The target was a LAGLIDADG domain-containing homing endonuclease from Bacillota.

Target sequence, possibly a single domain: MFIHEIVGIFKDKNGALIVLESGKKIKVNVLPIQLIDSLKKHFIRPAILHHYKLPILIQDTWLQPTLSLKNKECEFINLFKITKIVQKDYGSQIYFKNYSCFISFPTNLVYRYIKRNLDFKLRISYPFE

Starting minibinder: MDELERILFEFMRKFLKGENIDFKEFKKDLLKIVDQPWGPLELFIKINILKRFFKFLRRFERRGDRKRRKDAKKAIDIVKEIIKKLKKKLKKQ

In silico complex, binder last:
């Protein structure tokens, strides 16, 4: 399984549902945070401190936590795979190429997280001098 | 890799190494990006990529050797124009 194909890692009972760009779904018997922790030694974390929900980089893939990393309900989304965001009454409907889901974030917050993820990605891509 | 990112990455490689930069080709490549039928989310992303690149260039406008300062100034003018065009497209949607 290639991590760059993941659009999201969602909570599924006491496990996780990994969704790929193709729409393929993979169920695993560990929570999303447990899956991320098993890959933790490969994480690159930005030096920006004290802000929960910082994006996590695994190989070449950026994943945004939806909650505190201590929360068992925390999910992870590749915000760069989003193709469309639609405002709903109490959140947003998020579309990927072959999947969609609802999140409890208003659309302006989703755009803010996309911008933050992009700033981190570009910081790594454009090393300071 | 996103086509805009590739264009900016190639520019940055030449810029940091002090190589000669074809600004006409750079602007032409960026104008091709503007001309594509982007949706609102795609426009938002591209505008923010360019804003980040603009901030990077501004650092070299005030510091760096003569060549980098000169090249940064030229690139800033082009990037400002492209951001303006993309923002106009976003506003029309």
């Amino acid at each position: 399984m290639f991590i760059h194909e993941i659009v999201g890692i969602f909570k599924d009972k006491n496990g996780a549902l990994i969704v790929l760009e193709s729409g393929k779904k993979i169920k695993v018997n560990v929570l999303p945070i447990q899956l991320i922790d098993s890959l933790k030694k490969h994480f690159i974390r930005p030096a920006i401190l004290h802000h929960y929900k910082l994006p996590i980089l695994i190989q070449d893939t950026w994943l945004q936590p939806t909650l505190s990393l201590k929360n068992k309900e925390c999910e992870f989304i590749n915000l760069f795979k989003i193709t469309k965001i639609v405002q709903k009454d109490y959140g947003s409907q998020i579309y990927f190429k072959n999947y969609s889901c609802f999140i409890s974030f208003p659309t302006n917050l989703v755009y803010r997280y996309i911008k933050r993820n992009l700033d981190f990605k570009l910081r790594i891509s454009y090393p300071f001098e | 890799m996103d086509e805009l990112e590739r264009i900016l990455f190639e520019f940055m490689r030449k810029f940091l190494k002090g190589e000669n930069i074809d600004f006409k080709e750079f602007k032409k490549d960026l104008l091709k990006i503007v001309d594509q039928p982007w949706g609102p989310l795609e426009l938002f992303i591209k505008i923010n990529i360019l804003k980040r690149f603009f901030k990077f260039l501004r650092r070299f406008e005030r510091r760096g050797d003569r060549k980098r300062r000169k090249d940064a100034k030229k690139a800033i003018d082009i990037v400002k124009e492209i951001i303006k065009k993309l923002k106009k497209k976003l506003k029309k949607q």

All structures and binding changes described here were computed, and none was measured.

## Round 1

The first replacements in the binder were M12A and F60Y. M12, in helix 1, lay against the target's Y126, while F60, in helix 3, made no lasting contact. The predicted ranking was essentially unchanged, so the starting design remained the template. Neither new residue engaged the target, but binder F9 reached target P127, perhaps offsetting the lost methionine contact.

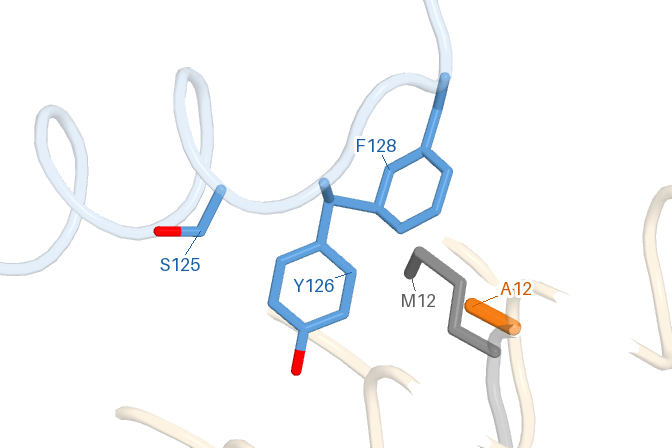
M12A near target S125, Y126 and F128, with the old side chain gray, the new one orange and target residues blue. Only one of the repeated predictions is pictured each time, with dashes for its possible hydrogen bonds; some don't hold up in repeat predictions, and the text doesn't count them.

## Round 2

E5D and F9S altered helix 1, where E5 formed a salt bridge with target K121 and F9 rested on target Y126. Predicted affinity held level, and the template stayed. D5 kept the bridge, while S9 lost contact. The binder shifted, giving up contacts with target T83 and Y111 and adding others with F80, L118 and Y126, which may have compensated.

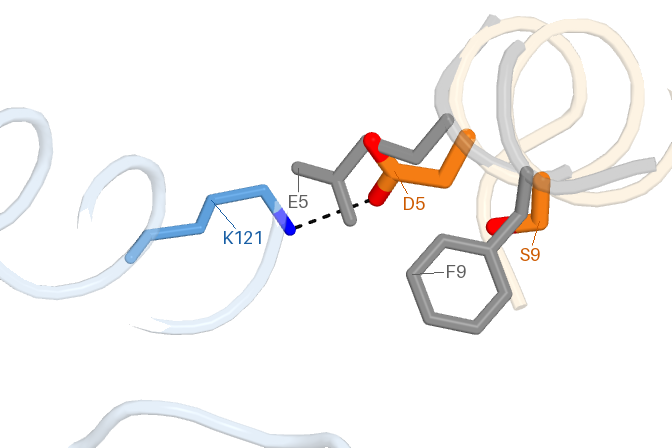
E5D and F9S with target K121, the old binder laid onto the new pose.

## Round 3

R52Q was paired with R63K in helix 3. R52 touched target L122 and sat near the like-charged R123; binder R63 had no regular partner. The variant tied with the template and was set aside. Q52 contacted target L122 and F128, and K63 stayed free. Removing the apparent charge repulsion brought no evident gain.

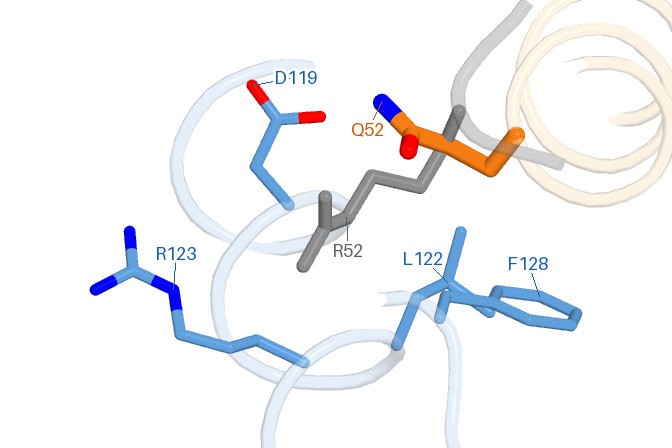
R52Q among target D119, L122, R123 and F128.

## Round 4

M12F alone replaced the methionine next to target Y126. It ranked about the same and was not kept. F12 touched both Y126 and F128 of the target, so extra aromatic contact at this position was apparently not enough.

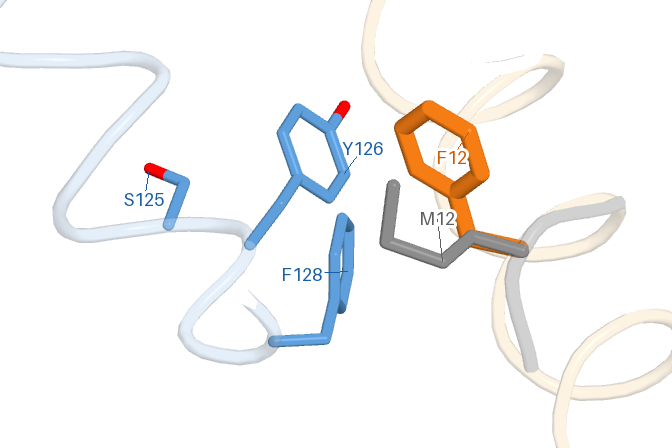
M12F beside target S125, Y126 and F128.

## Round 5

This round combined L16Q, F44Q and F56V. Of the original residues, only F44 in helix 3 had a consistent partner, target Y111. The variant came out behind in the prediction and was dropped. It could not be placed reliably, leaving its contacts unknown. Losing the ring against Y111 was a plausible cause, though the other replacements could have disturbed the binder's own packing.

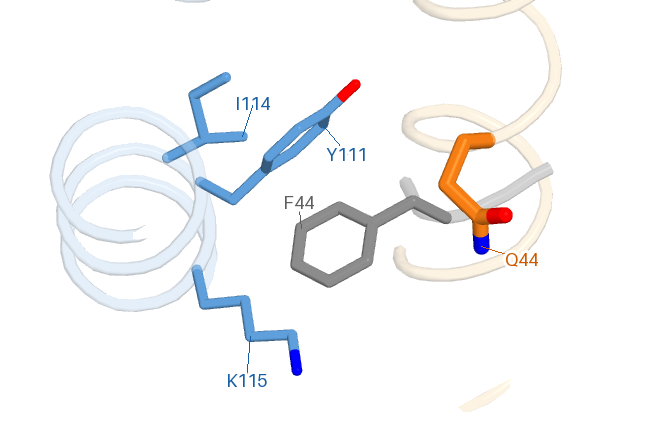
F44Q with target Y111, I114 and K115.

## Round 6

E5R, L8M, L16A and R52L came together. E5 paired with target K121, L8 grazed Y126, L16 had no stable partner, and R52 lay by target L122 and R123. Predicted affinity decreased, and the template stood. No dependable binding pose emerged. E5R would have put a positive charge opposite a lysine, but its effect was not isolated.

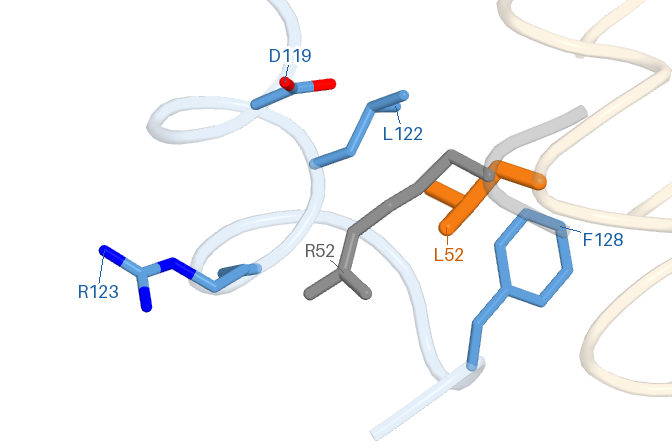
R52L among target D119, L122, R123 and F128.

## Round 7

Next were L16M, I45A and F60L. I45, in helix 3, leaned on target I114, while the other two made no persistent contact. This design ranked worse and was discarded. Its placement was uncertain. Alanine may have been too short to cover I114, although any of the three could have contributed.

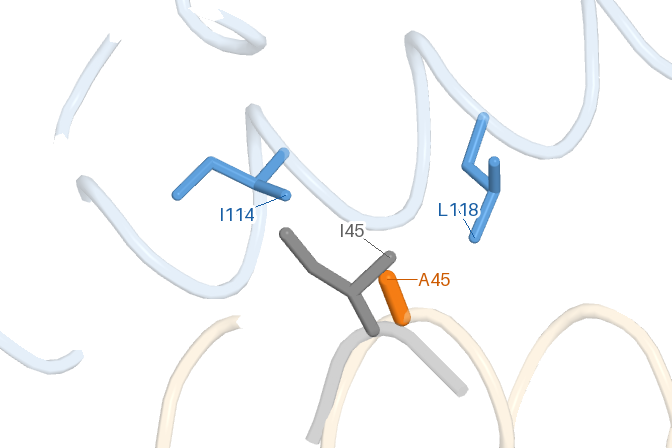
I45A near target I114 and L118.

## Round 8

L41F changed a helix 3 leucine nestled among target I82, T83, I85 and Y111. The replacement fell behind in the prediction and was not adopted. The model gave no trustworthy pose, but here the loss belonged to one replacement. A rigid, bulkier ring probably fitted poorly into the space that leucine filled.

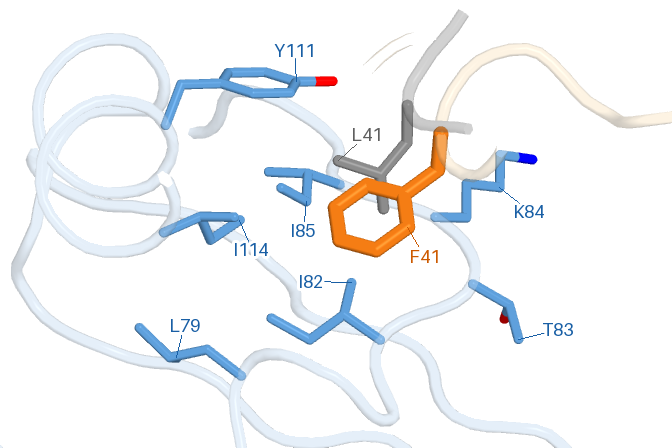
L41F amid target L79, I82, T83, K84, I85, Y111 and I114.

## Round 9

The replacements were E5D, L8E, F44Y and N48A. The old residues met target K121, Y126 (lightly), Y111 and K115, respectively. Predicted affinity went down, leaving the template in place. The pose was too uncertain to interpret. E5D had been tolerated in round 2, which cast more suspicion on the others, such as the charge introduced at the formerly hydrophobic position 8.

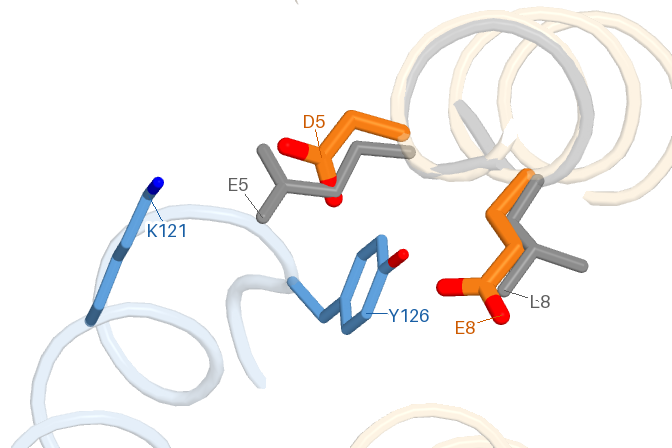
E5D and L8E with target K121 and Y126, the variant laid onto the earlier design's pose.

## Round 10

F9R, F44W, I49T and F60Y were tried together. F9 touched target Y126, F44 touched Y111, and I49 in helix 3 covered L118 and L122; F60 had no partner. The prediction showed no clear change, so none was retained. R9 hydrogen-bonded to target S125 and made a backbone hydrogen bond with Y126, and W44 spread across Y111, I114 and K115. T49 only brushed L118, and Y60 stayed free. Gains at positions 9 and 44 may have cancelled a loss at 49.

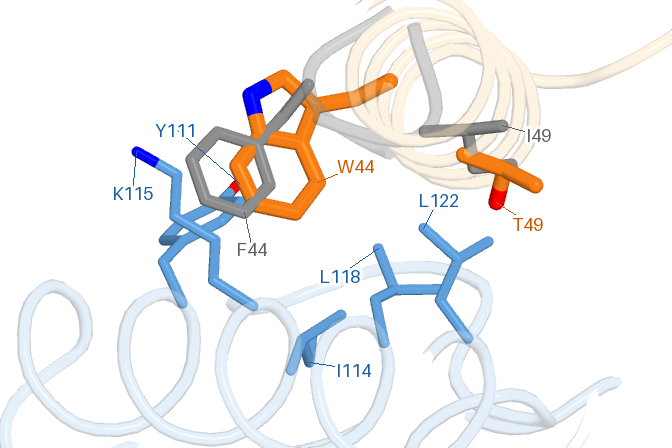
F44W and I49T with target Y111, I114, K115, L118 and L122.

## Round 11

L8F came with R68T. L8 skimmed target Y126, and R68 in helix 4 had no sustained contact. The ranking hardly moved, and the template was unchanged. Neither new residue held on to the target, and binder M12 lost Y126, suggesting that these contacts mattered little in this pose.

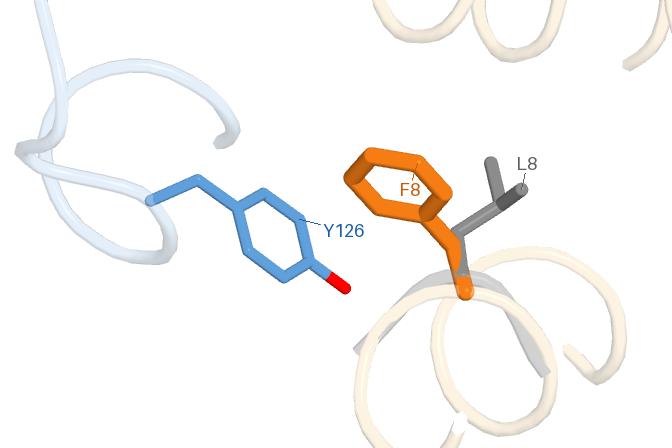
L8F near target Y126.

## Round 12

This variant carried L41F, I45T, F53I and R68K. L41 sat among target I82, T83, I85 and Y111, and I45 met I114; the other two did not engage the target. It ranked worse and was abandoned. No pose was convincing. L41F had lowered the prediction by itself in round 8 and could have sufficed here.

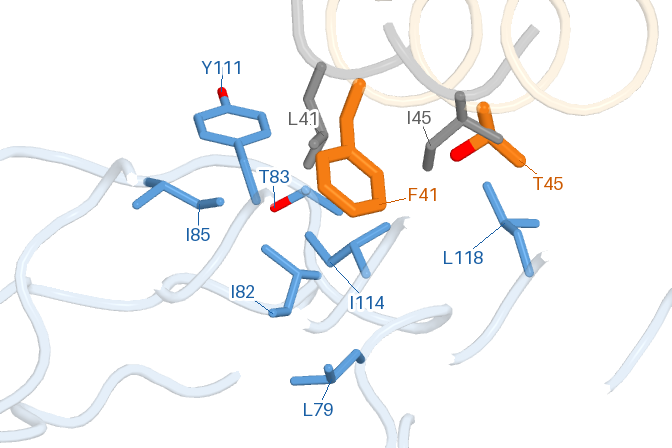
L41F and I45T with target L79, I82, T83, I85, Y111, I114 and L118.

## Round 13

M12A and F60Y returned alongside F53T and R59E, both in helix 3. Only M12 had a regular partner, target Y126. The variant came out ahead in the prediction and became the template.

T53 touched and hydrogen-bonded to target Y126, A12 met P127 and F128, and Y60 grazed F128, while E59 had no steady partner. Binder F9, F15 and F56 also gained contacts with the target's C-terminal loop, though L41 lost target I85. Smaller side chains at 12 and 53 may have let that loop settle between the helices. Since M12A and F60Y had been neutral together, the gain seemed to need F53T, R59E or both.

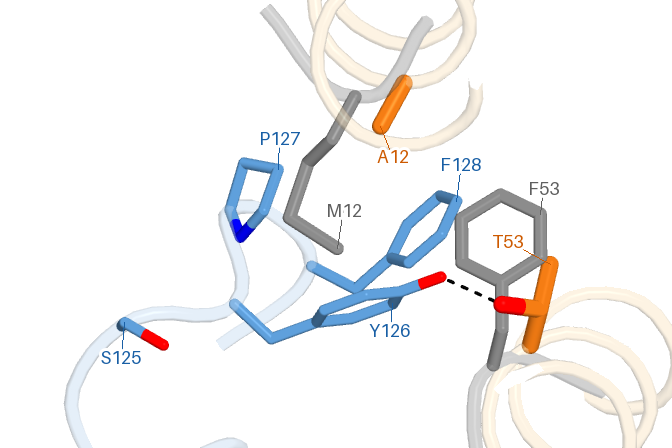
M12A and F53T with target S125, Y126, P127 and F128.

## Round 14

R52I was tested alone. In the new template, R52 touched target L122, lay near R123 and formed a salt bridge with E129. Predicted affinity increased greatly, and this became the template.

I52 rested against target L118, D119 and L122, and binder F56 gained R123 and Y126. A compact hydrophobic side chain probably suited the two leucines, outweighing the lost bridge. Charge removal alone seemed insufficient, given the tie with Q52. L52 had appeared in a lower-ranked variant, but with other replacements and on the earlier template.

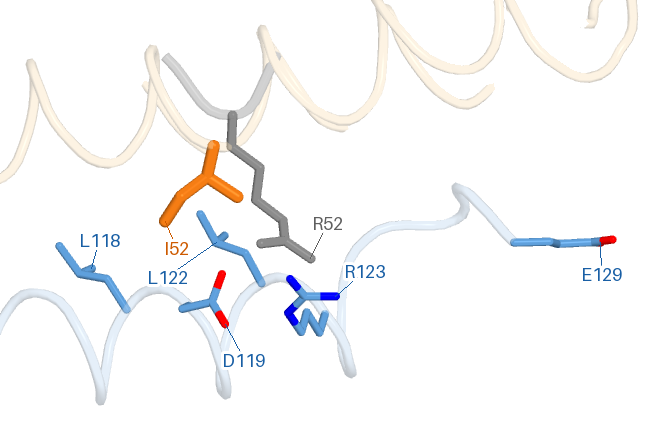
R52I among target L118, D119, L122, R123 and E129.

## Round 15

E5D was combined with F56M. E5 bridged to target K121, and F56 contacted R123, Y126 and F128. The pair ranked far worse and was rejected. D5 kept the bridge and hydrogen-bonded to Y126, while M56 touched L122, R123 and F128 but not Y126. Binder T53 lost its hydrogen bond to that tyrosine. Rearrangement around Y126 may have been costly, but the contacts did not fully explain so large a drop or show which replacement caused it.

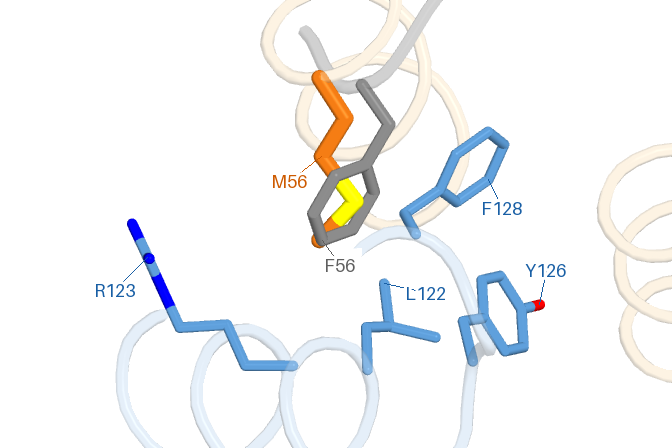
F56M with target L122, R123, Y126 and F128.

## Round 16

The binder received L16A, F44W and K85I. By now L16 touched target P127 and F128, and F44 touched Y111, I114 and K115; K85 in helix 4 had no partner. Predicted affinity rose, and all three entered the template. A16 kept only F128, W44 kept the same partners, and binder I85 stayed free. Binder F56 added target L122. Tryptophan's broader ring may have covered its patch better, although it was never tested alone.

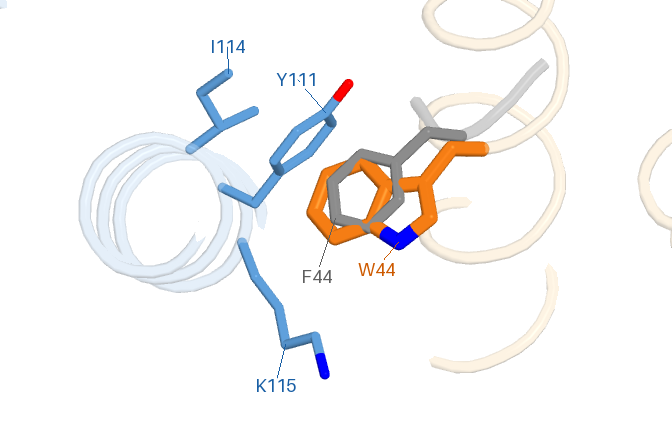
F44W against target Y111, I114 and K115.

## Round 17

N48T and F56I both changed helix 3. N48 touched target K115, and F56 touched L122, R123, Y126 and F128. The variant ranked better and took over as the template.

T48 added target L118, plausibly through its methyl group. I56 kept all but Y126, which binder E5 now touched and hydrogen-bonded. A few helix 1 contacts disappeared, and binder K55 came near the like-charged target K115. Since M56 had also lost Y126, that contact could not explain the opposite outcomes; side-chain shape or the accompanying replacements may have.

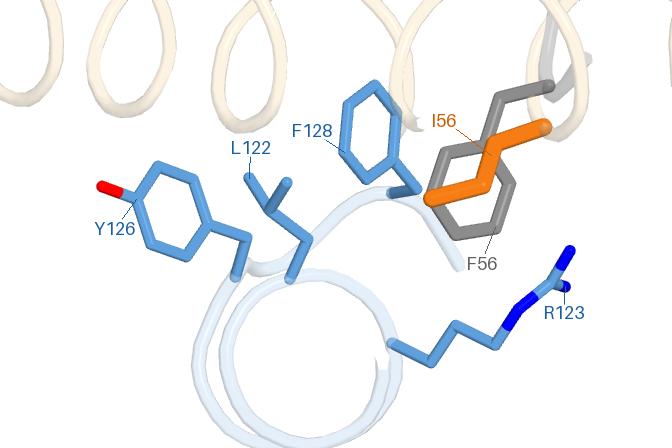
F56I with target L122, R123, Y126 and F128.

## The resulting design

The round 17 design was the best overall, with a confidently modelled interface and a predicted ranking far above the start. It carried M12A, L16A, F44W, N48T, R52I, F53T, F56I, R59E, F60Y and K85I.

Final sequence: MDELERILFEFARKFAKGENIDFKEFKKDLLKIVDQPWGPLELWIKITILKITFKILREYERRGDRKRRKDAKKAIDIVKEIIKILKKKLKKQ

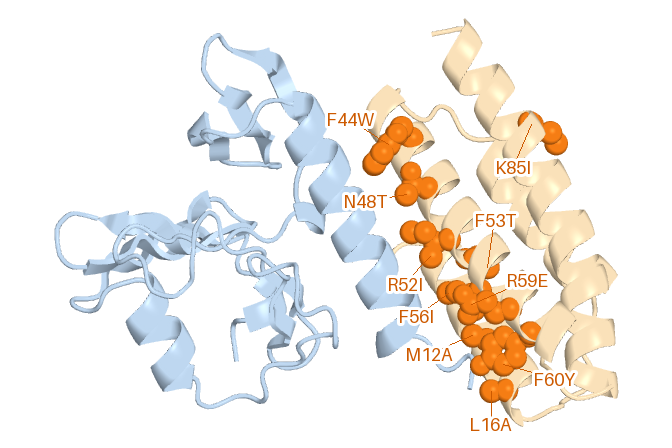
The final complex, with the target pale blue, the binder pale orange and side chains that differ from the start as orange spheres.

## What the predictions favored

The predictions favored a largely hydrophobic face on binder helix 3. L41 fitted among target I82, T83, I85 and Y111, and a large aromatic, W44, covered Y111, I114 and K115. Compact, branched T48, I49, I52 and I56 followed the target helix from K115 to R123, covering L118 and L122. Isoleucine at 52 had the clearest support, as the only gain traced to a single replacement.

The target's C-terminal loop appeared to favor room and nonpolar company. Small A12 and A16, with aromatic F9, F11 and Y60, surrounded target Y126 through E129, and threonine at 53 accompanied the first gain. Acidic binder residues complemented the target's basic ones, with E5 pairing with K121 and E59 with R123 in the final model.

The clearest thing to avoid was phenylalanine at binder position 41, followed by arginine at 52 and the combination of E5D with F56M. Glutamine at 44, smaller residues at 45 and a positive charge at 5 also appeared only in designs that fell behind in the prediction, though always alongside other replacements.